# Interface edits in an antibody Fv against a Mug135-like protein

The target is a Mug135-like C-terminal domain-containing protein from *Gymnopus androsaceus* JB14, possibly represented here by a single domain.

Target sequence: MNDTINTTKNDLRTLIDTRFDRVEQQMKVFQNTLRGAGNVIQYDPILNNAGAPLPLPPITSSQDLIALENADVSTWYRYYFPEEPQVAVAIAVKKIQIARYIGCNSEVV

Starting Fv: VH: EVQLQQSGAEVVRSGASVKLSCTASGFDFNNIEIHWVKQRPEKGLEWIGWILPDLKTKYVPKFQGKATMTADTSSNTAYLQLSSLTSEDTAVYYCNADEYDGSRRLTYWGQGTLVTVSA VL: DIVMTQSQKFMSTSVGDRVSITCKASQNVLKDFAWYQQKPGQSPKLMIYSASKRQTGVPDRFTGSGSGTDFTLTISNMQSEDLADYFCQQDRRGTVTFGAGTKLELK

The predicted pose of the binder on its target:
């Protein structure tokens, strides 16, 4: 009886914590949309939906995203969009989608 | 399976316009860059620009006003229009689809379309 | 704006030789660099991308090297089917430029 209650309590706590983490990331993305190119106030780093560690140094400005070599663009794309097809996606499309994910409103292509 | 099929050879008069087509199959047409490349004999390859259908175009400055790239996503077809043709426009024109699978680059070329500008 | 310079227009070679084709970029292109092969009447064929990675189906005798501004395509044990035009390409930041090409010829 007590084991069932404790298991249910732990499951609810995990769900609540996961939902707060997602809200926190969405707030960071919203704040990034207000920072223009990220030159005055840098973008907050945005974790993927799984909360996995960043695969490369943080993207803190639109210029950071623009300056990535093509292989690193693809690494970020896989990190943010692991469920999407990785083939037949142009580098320019990847940059645009990464920008949208992290709240970069500046032109990146 | 994956193919870029270009329209047939064109012979056109100086001063006229021509519209070339490139039909993609086996692609997600909305996610690929379609590049256009000019090749004159002994002049090598000249990049004209690229088009992301319904999103963005980018041209080399030399081809601004000479070339116009469009696309029709319902037919998976990209177009290159060349205007005010001169003998310098006689060339083979390639379409090219450029993509990455992760860090792996995949590029596909059409067979080329010869445009001959007559006097 | 990025100019790709292949200083040798023609190179004479023999079957079995080691051939090196060079290309110089006017600006740092990192590893956003490729080598193409083209034979008469055919479309260009991607051989090397990201400066040093062989495309699927490209023989091991083709090796790309370099980064930044100075790049080399090396063909070891040259074969008769390798006689072609070779073009370098940069694709840094969504722009594309090609070198003028290097034509491999017998003798």

The site comprises a largely helical, polar region around target Glu69 and Asn70, and a mostly hydrophobic loop and helix from Pro85 to Ile96, with Glu107 and Val109 also contributing. Numbering is sequential along each chain. All structures and outcomes are computed rather than measured, and may be mistaken.

## Mutant 1

Heavy-chain p.Asn31Val + p.Glu33Tyr + p.Tyr100Glu replaces hydrogen-bond partners of target Ala90, Ala92 and Asn70, respectively. Predicted affinity comes out behind the starting design, which remains the running best. No reliable pose emerges to explain the loss.

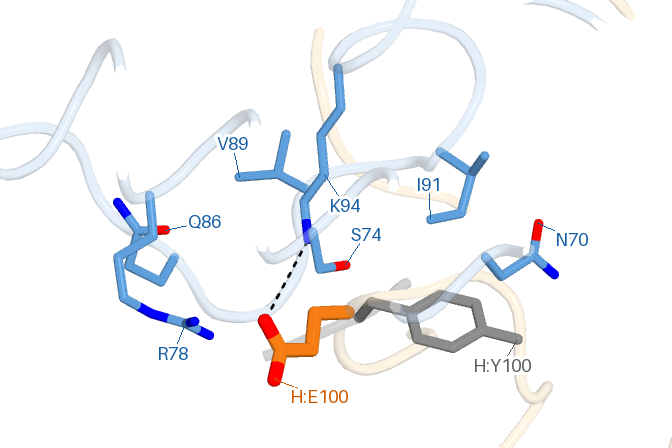
Heavy-chain p.Tyr100Glu near target Asn70, Ile91 and Lys94, with the old side chain gray, the new one orange and target residues blue. These views use one predicted model apiece and draw its polar contacts as dashes; the text counts only contacts that most of the models share.

## Mutant 2

Heavy-chain p.Tyr100Gly + p.Asp101Ser + p.Gly102Phe accompanies light-chain p.Asp32Gly. The original residues contact target Glu69, Asn70, Ser74, Val87, Ile91 and Lys94. With these edits, binding is expected to weaken. The binding geometry is uncertain, but redistributing glycines may alter loop shape.

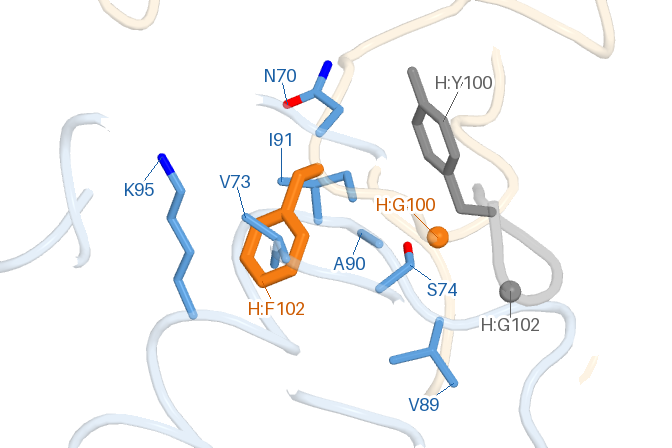
Heavy-chain p.Tyr100Gly + p.Gly102Phe, overlaid on the earlier pose, near target Asn70, Ser74 and Ile91.

## Mutant 3

In heavy-chain p.Asn31Leu + p.Leu52Val + p.Tyr100Ala, the outgoing asparagine bonds to target Ala90, the leucine rests against Val93, and the tyrosine meets Asn70, Ile91 and Lys94. The modelled mutant binds more favorably and becomes the running best.

Heavy-chain Leu31 keeps the backbone bond and adds packing against target Val89. Heavy-chain Val52 retains target Val93, while heavy-chain Ala100 meets target Ala90 and Ile91. Nonpolar side chains plausibly suit this hydrophobic stretch, although no edit is isolated.

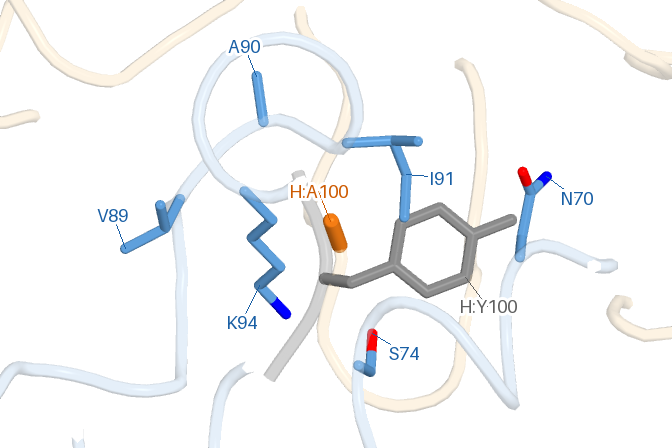
Heavy-chain p.Tyr100Ala near target Asn70, Ala90 and Ile91.

## Mutant 4

Heavy-chain p.Glu33Trp + p.Asp98Gln + p.Ala100Tyr alters residues facing target Ala90 to Ala92, including the glutamate bonded to the Ala92 backbone. The prediction is a large loss for binding. No dependable pose results, and crowding by two added aromatic side chains is only a possibility.

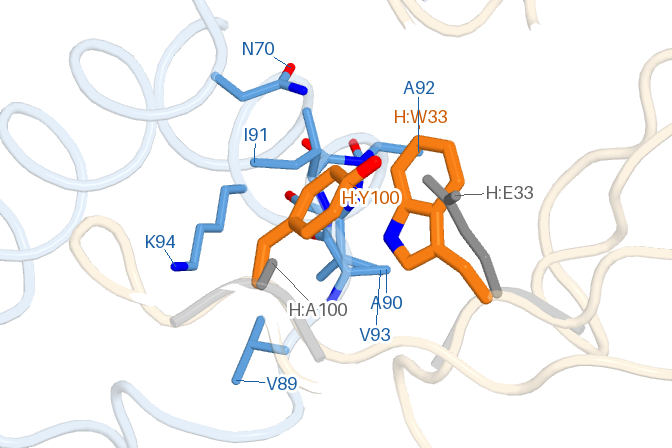
Heavy-chain p.Glu33Trp + p.Ala100Tyr, overlaid on the earlier pose, near target Ala90, Ile91 and Ala92.

## Mutant 5

Heavy-chain p.Ala100Trp enlarges a residue lying against target Ala90 and Ile91. Computed affinity falls behind the running best. The indole reaches target Asn70, Ala71 and Ile91, but heavy-chain Glu33 and Val52 lose packing against target Ala92 and Val93. Accommodating the ring in this background may shift neighboring loops.

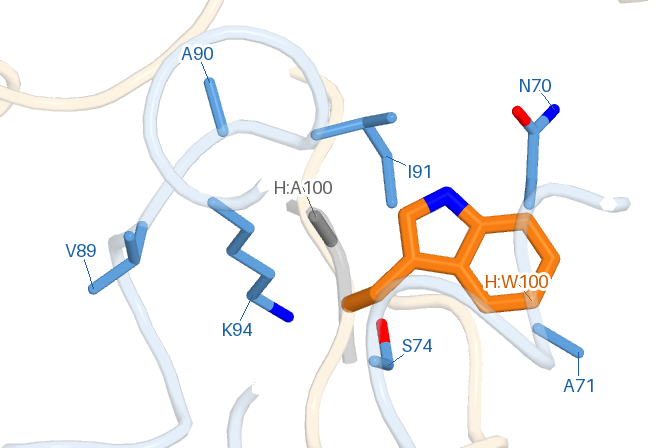
Heavy-chain p.Ala100Trp near target Asn70, Ala71 and Ile91.

## Mutant 6

The edits are heavy-chain p.Glu99Phe + p.Ala100Trp + p.Ser103Asp + p.Thr107Val. Beforehand, the glutamate touches target Val87, the alanine meets Ala90 and Ile91, the serine grazes the Asn70 helix, and the threonine makes no lasting contact. Binding is predicted to improve, and all four edits are kept.

Heavy-chain Phe99 covers target Ala88 and Val89, and heavy-chain Asp103 forms a salt bridge with target Arg78. Heavy-chain Trp100 packs as in mutant 5 but now pairs backbones with target Val89. Since tryptophan alone is unfavorable, its fit probably depends on its neighbors.

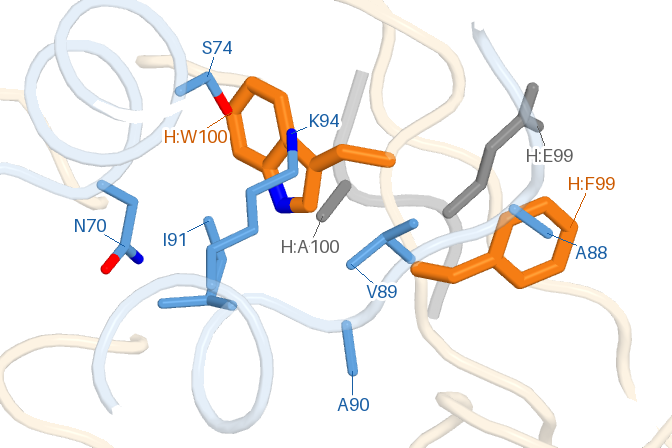
Heavy-chain p.Glu99Phe + p.Ala100Trp near target Asn70, Ala88, Val89 and Ile91.

## Mutant 7

Light-chain p.Arg93Glu reverses a charge resting against target Ala67. In the modelled complex it binds more favorably, and it is carried forward. The glutamate contacts both target Ile66 and Ala67. Broader packing may help, as may negative charge near target Lys95, although no salt bridge appears.

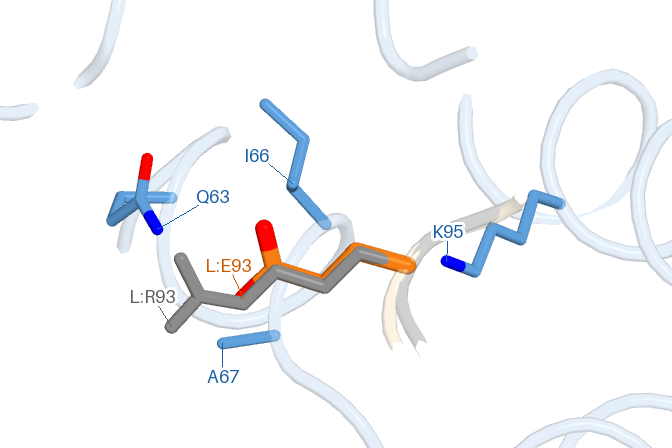
Light-chain p.Arg93Glu near target Ile66, Ala67 and Lys95.

## Mutant 8

Heavy-chain p.Leu31Ile + p.Asp101Glu + p.Asp103Pro accompanies light-chain p.Leu30Gly. The heavy-chain leucine contacts target Ala90 and Val93, the light-chain leucine meets target Glu69, and both aspartates make only marginal contact here. The combination is a predicted loss.

Packing against target Val93 disappears, light-chain Gly30 hardly reaches target Glu69, and light-chain Arg92 loses contacts with target Ala67 and Leu68. These losses may outweigh new packing between heavy-chain Glu101 and target Ala88.

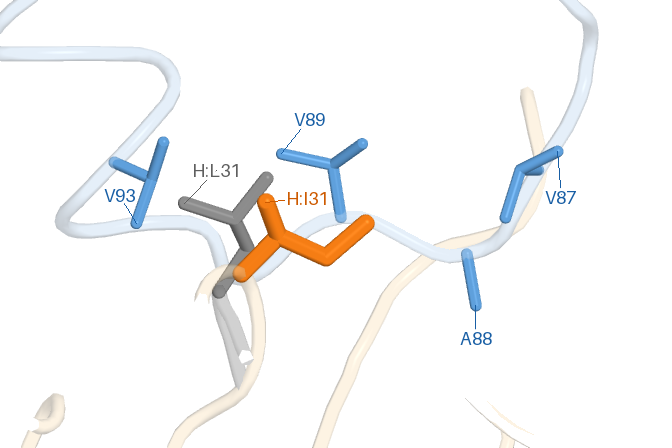
Heavy-chain p.Leu31Ile near target Val89 and Val93.

## Mutant 9

Heavy-chain p.Asp98Trp replaces a residue that brushes target Ala90. Predicted affinity trails the running best. The ring finds no stable target partner, and heavy-chain Trp100 loses its backbone bond to target Val89, suggesting that the bulk distorts CDR-H3.

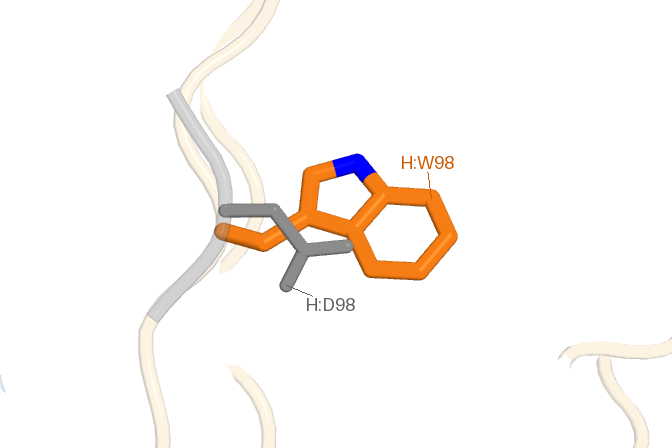
Heavy-chain p.Asp98Trp, with no target residue close enough to draw.

## Mutant 10

Heavy-chain p.Trp50Val + p.Trp100Phe accompanies light-chain p.Asp91Arg. The first tryptophan touches target Ala92, the second meets Asn70, Ala71, Val89 and Ile91, and the aspartate hydrogen-bonds to Asn70. Binding is expected to weaken sharply. The Fv cannot be placed reliably, perhaps because both parts of the site are disturbed together.

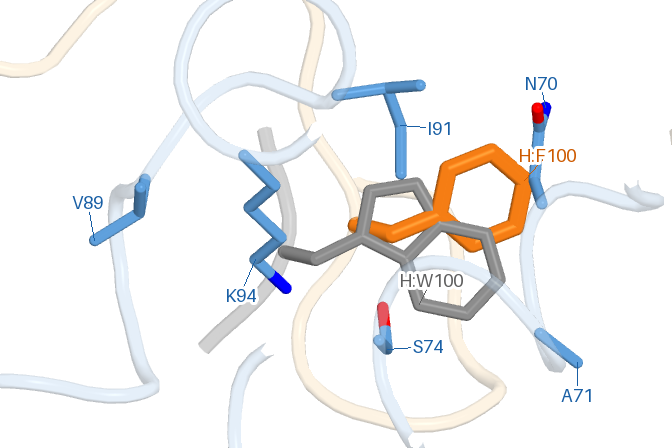
Heavy-chain p.Trp100Phe near target Asn70, Val89 and Ile91.

## Mutant 11

Heavy-chain p.Asp103Ser reverts a residue lightly touching target Arg78. The modelled mutant binds about as favorably as the running best, which stands. Serine grazes target Ser74 and Arg78, so the intermittent salt bridge appears dispensable.

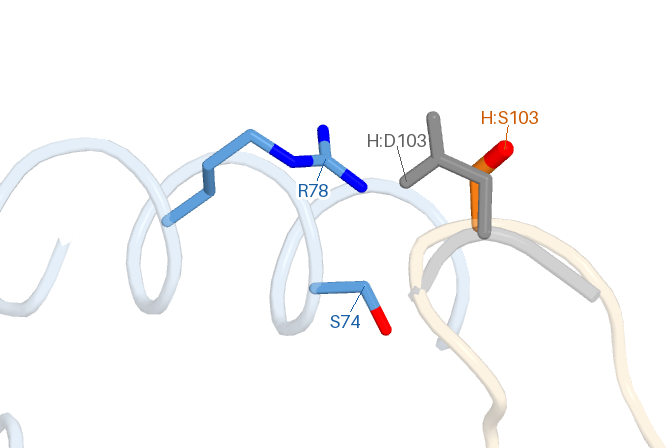
Heavy-chain p.Asp103Ser near target Ser74 and Arg78.

## Mutant 12

Heavy-chain p.Glu33Tyr changes a residue that touches target Ala90 and bonds to the Ala92 backbone. The edit is predicted to be roughly neutral and is not kept. Tyrosine preserves the bond and gains packing against target Ala92 as heavy-chain Trp50 loses it, possibly an even trade.

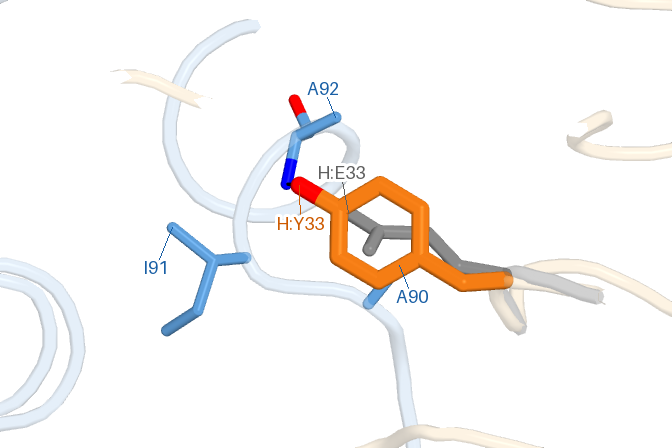
Heavy-chain p.Glu33Tyr near target Ala90, Ile91 and Ala92.

## Mutant 13

Light-chain p.Lys31Asp reverses a charge just within reach of target Glu69. Computed affinity comes out about even, leaving the running best unchanged. Like charges now sit close together, but solvent screening or a new bond from light-chain Asp32 to target Asn70 may compensate.

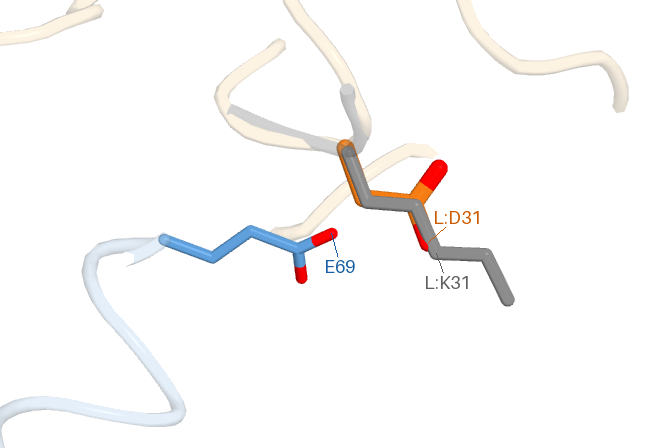
Light-chain p.Lys31Asp near target Glu69.

## Mutant 14

Light-chain p.Ser50His enlarges a residue skimming target Ala71. Binding is expected to stay about the same, and serine is retained. Histidine only brushes target Glu69 and Ala71, suggesting a peripheral position, although nearby light-chain residues gain hydrogen bonds.

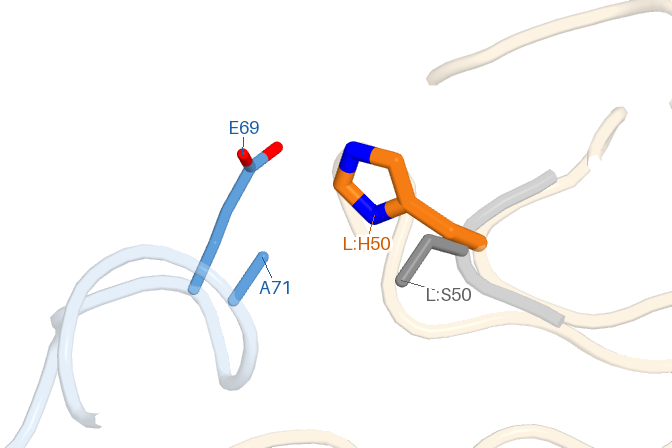
Light-chain p.Ser50His near target Glu69 and Ala71.

## Mutant 15

Heavy-chain p.Asp101Val replaces a carboxylate in slight contact with target Gln86 and Ala88. The modelled mutant binds more favorably and becomes the running best. Valine sits against both residues, and the light-chain Lys31 backbone gains a bond to target Glu69. A nonpolar group probably costs less to bury here than a charge.

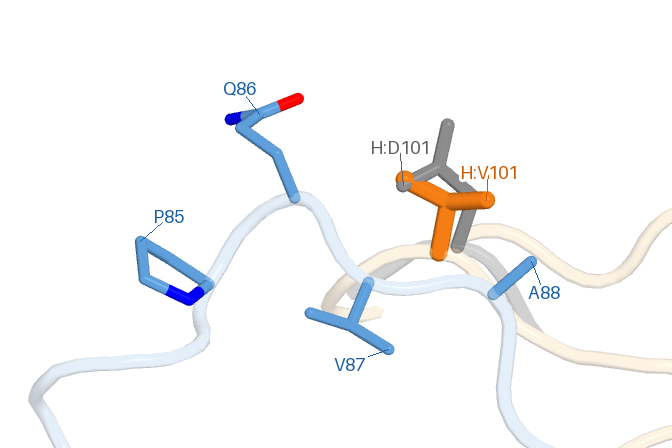
Heavy-chain p.Asp101Val near target Gln86, Val87 and Ala88.

## Mutant 16

Light-chain p.Lys31Pro alters the residue whose backbone bonds to target Glu69. The result is a large predicted loss, and lysine stays. Proline touches target Glu69 but lacks an amide hydrogen to donate. Light-chain Leu30 and heavy-chain Trp100 and Gly102 also lose contacts. Since aspartate is tolerated, the backbone likely matters more than charge.

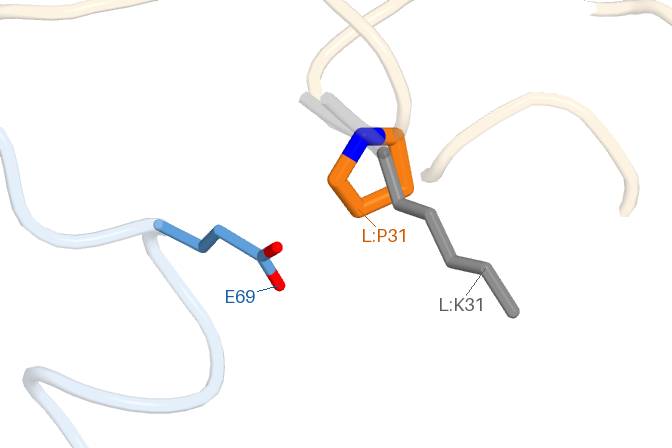
Light-chain p.Lys31Pro near target Glu69.

## Final design and target preferences

Mutant 15 is the overall best, with predicted binding far better than the start and a confidently modelled interface. It carries heavy-chain p.Asn31Leu + p.Leu52Val + p.Glu99Phe + p.Tyr100Trp + p.Asp101Val + p.Ser103Asp + p.Thr107Val and light-chain p.Arg93Glu.

Final Fv: VH: EVQLQQSGAEVVRSGASVKLSCTASGFDFNLIEIHWVKQRPEKGLEWIGWIVPDLKTKYVPKFQGKATMTADTSSNTAYLQLSSLTSEDTAVYYCNADFWVGDRRLVYWGQGTLVTVSA VL: DIVMTQSQKFMSTSVGDRVSITCKASQNVLKDFAWYQQKPGQSPKLMIYSASKRQTGVPDRFTGSGSGTDFTLTISNMQSEDLADYFCQQDREGTVTFGAGTKLELK

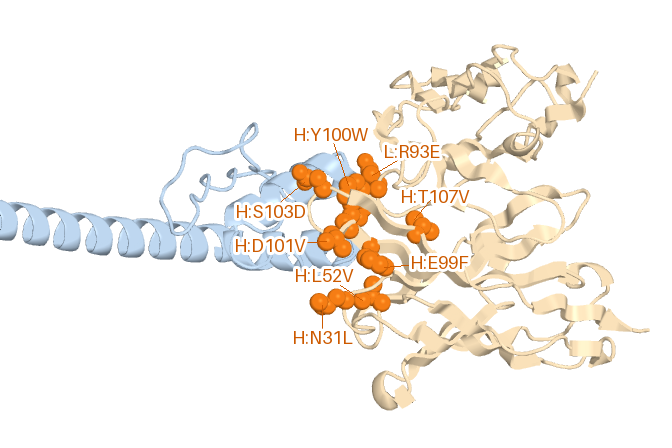
The final complex, with the target pale blue, the binder pale orange and changed side chains as orange spheres.

Along target Gln86 to Ile96, the predictions favor nonpolar packing supported by backbone hydrogen bonds: aliphatic residues at heavy-chain 31, 52 and 101, and aromatics together at heavy-chain 99 and 100. Among these, only valine at 101 shows a gain in isolation. Heavy-chain 33 accepts glutamate or tyrosine, both bonding to target Ala92.

Around target Glu69 and Asn70, the favored design preserves hydrogen bonds from light-chain Asp32, Asp91, Arg92 and the backbone of 31. Glutamate is preferred to arginine at light-chain 93, whereas charge matters little at light-chain 31 or heavy-chain 103.

The predictions disfavor proline at light-chain 31, tryptophan at heavy-chain 98, tryptophan at heavy-chain 100 without its accompanying edits, and replacing heavy-chain Trp50, Trp100 and light-chain Asp91 together.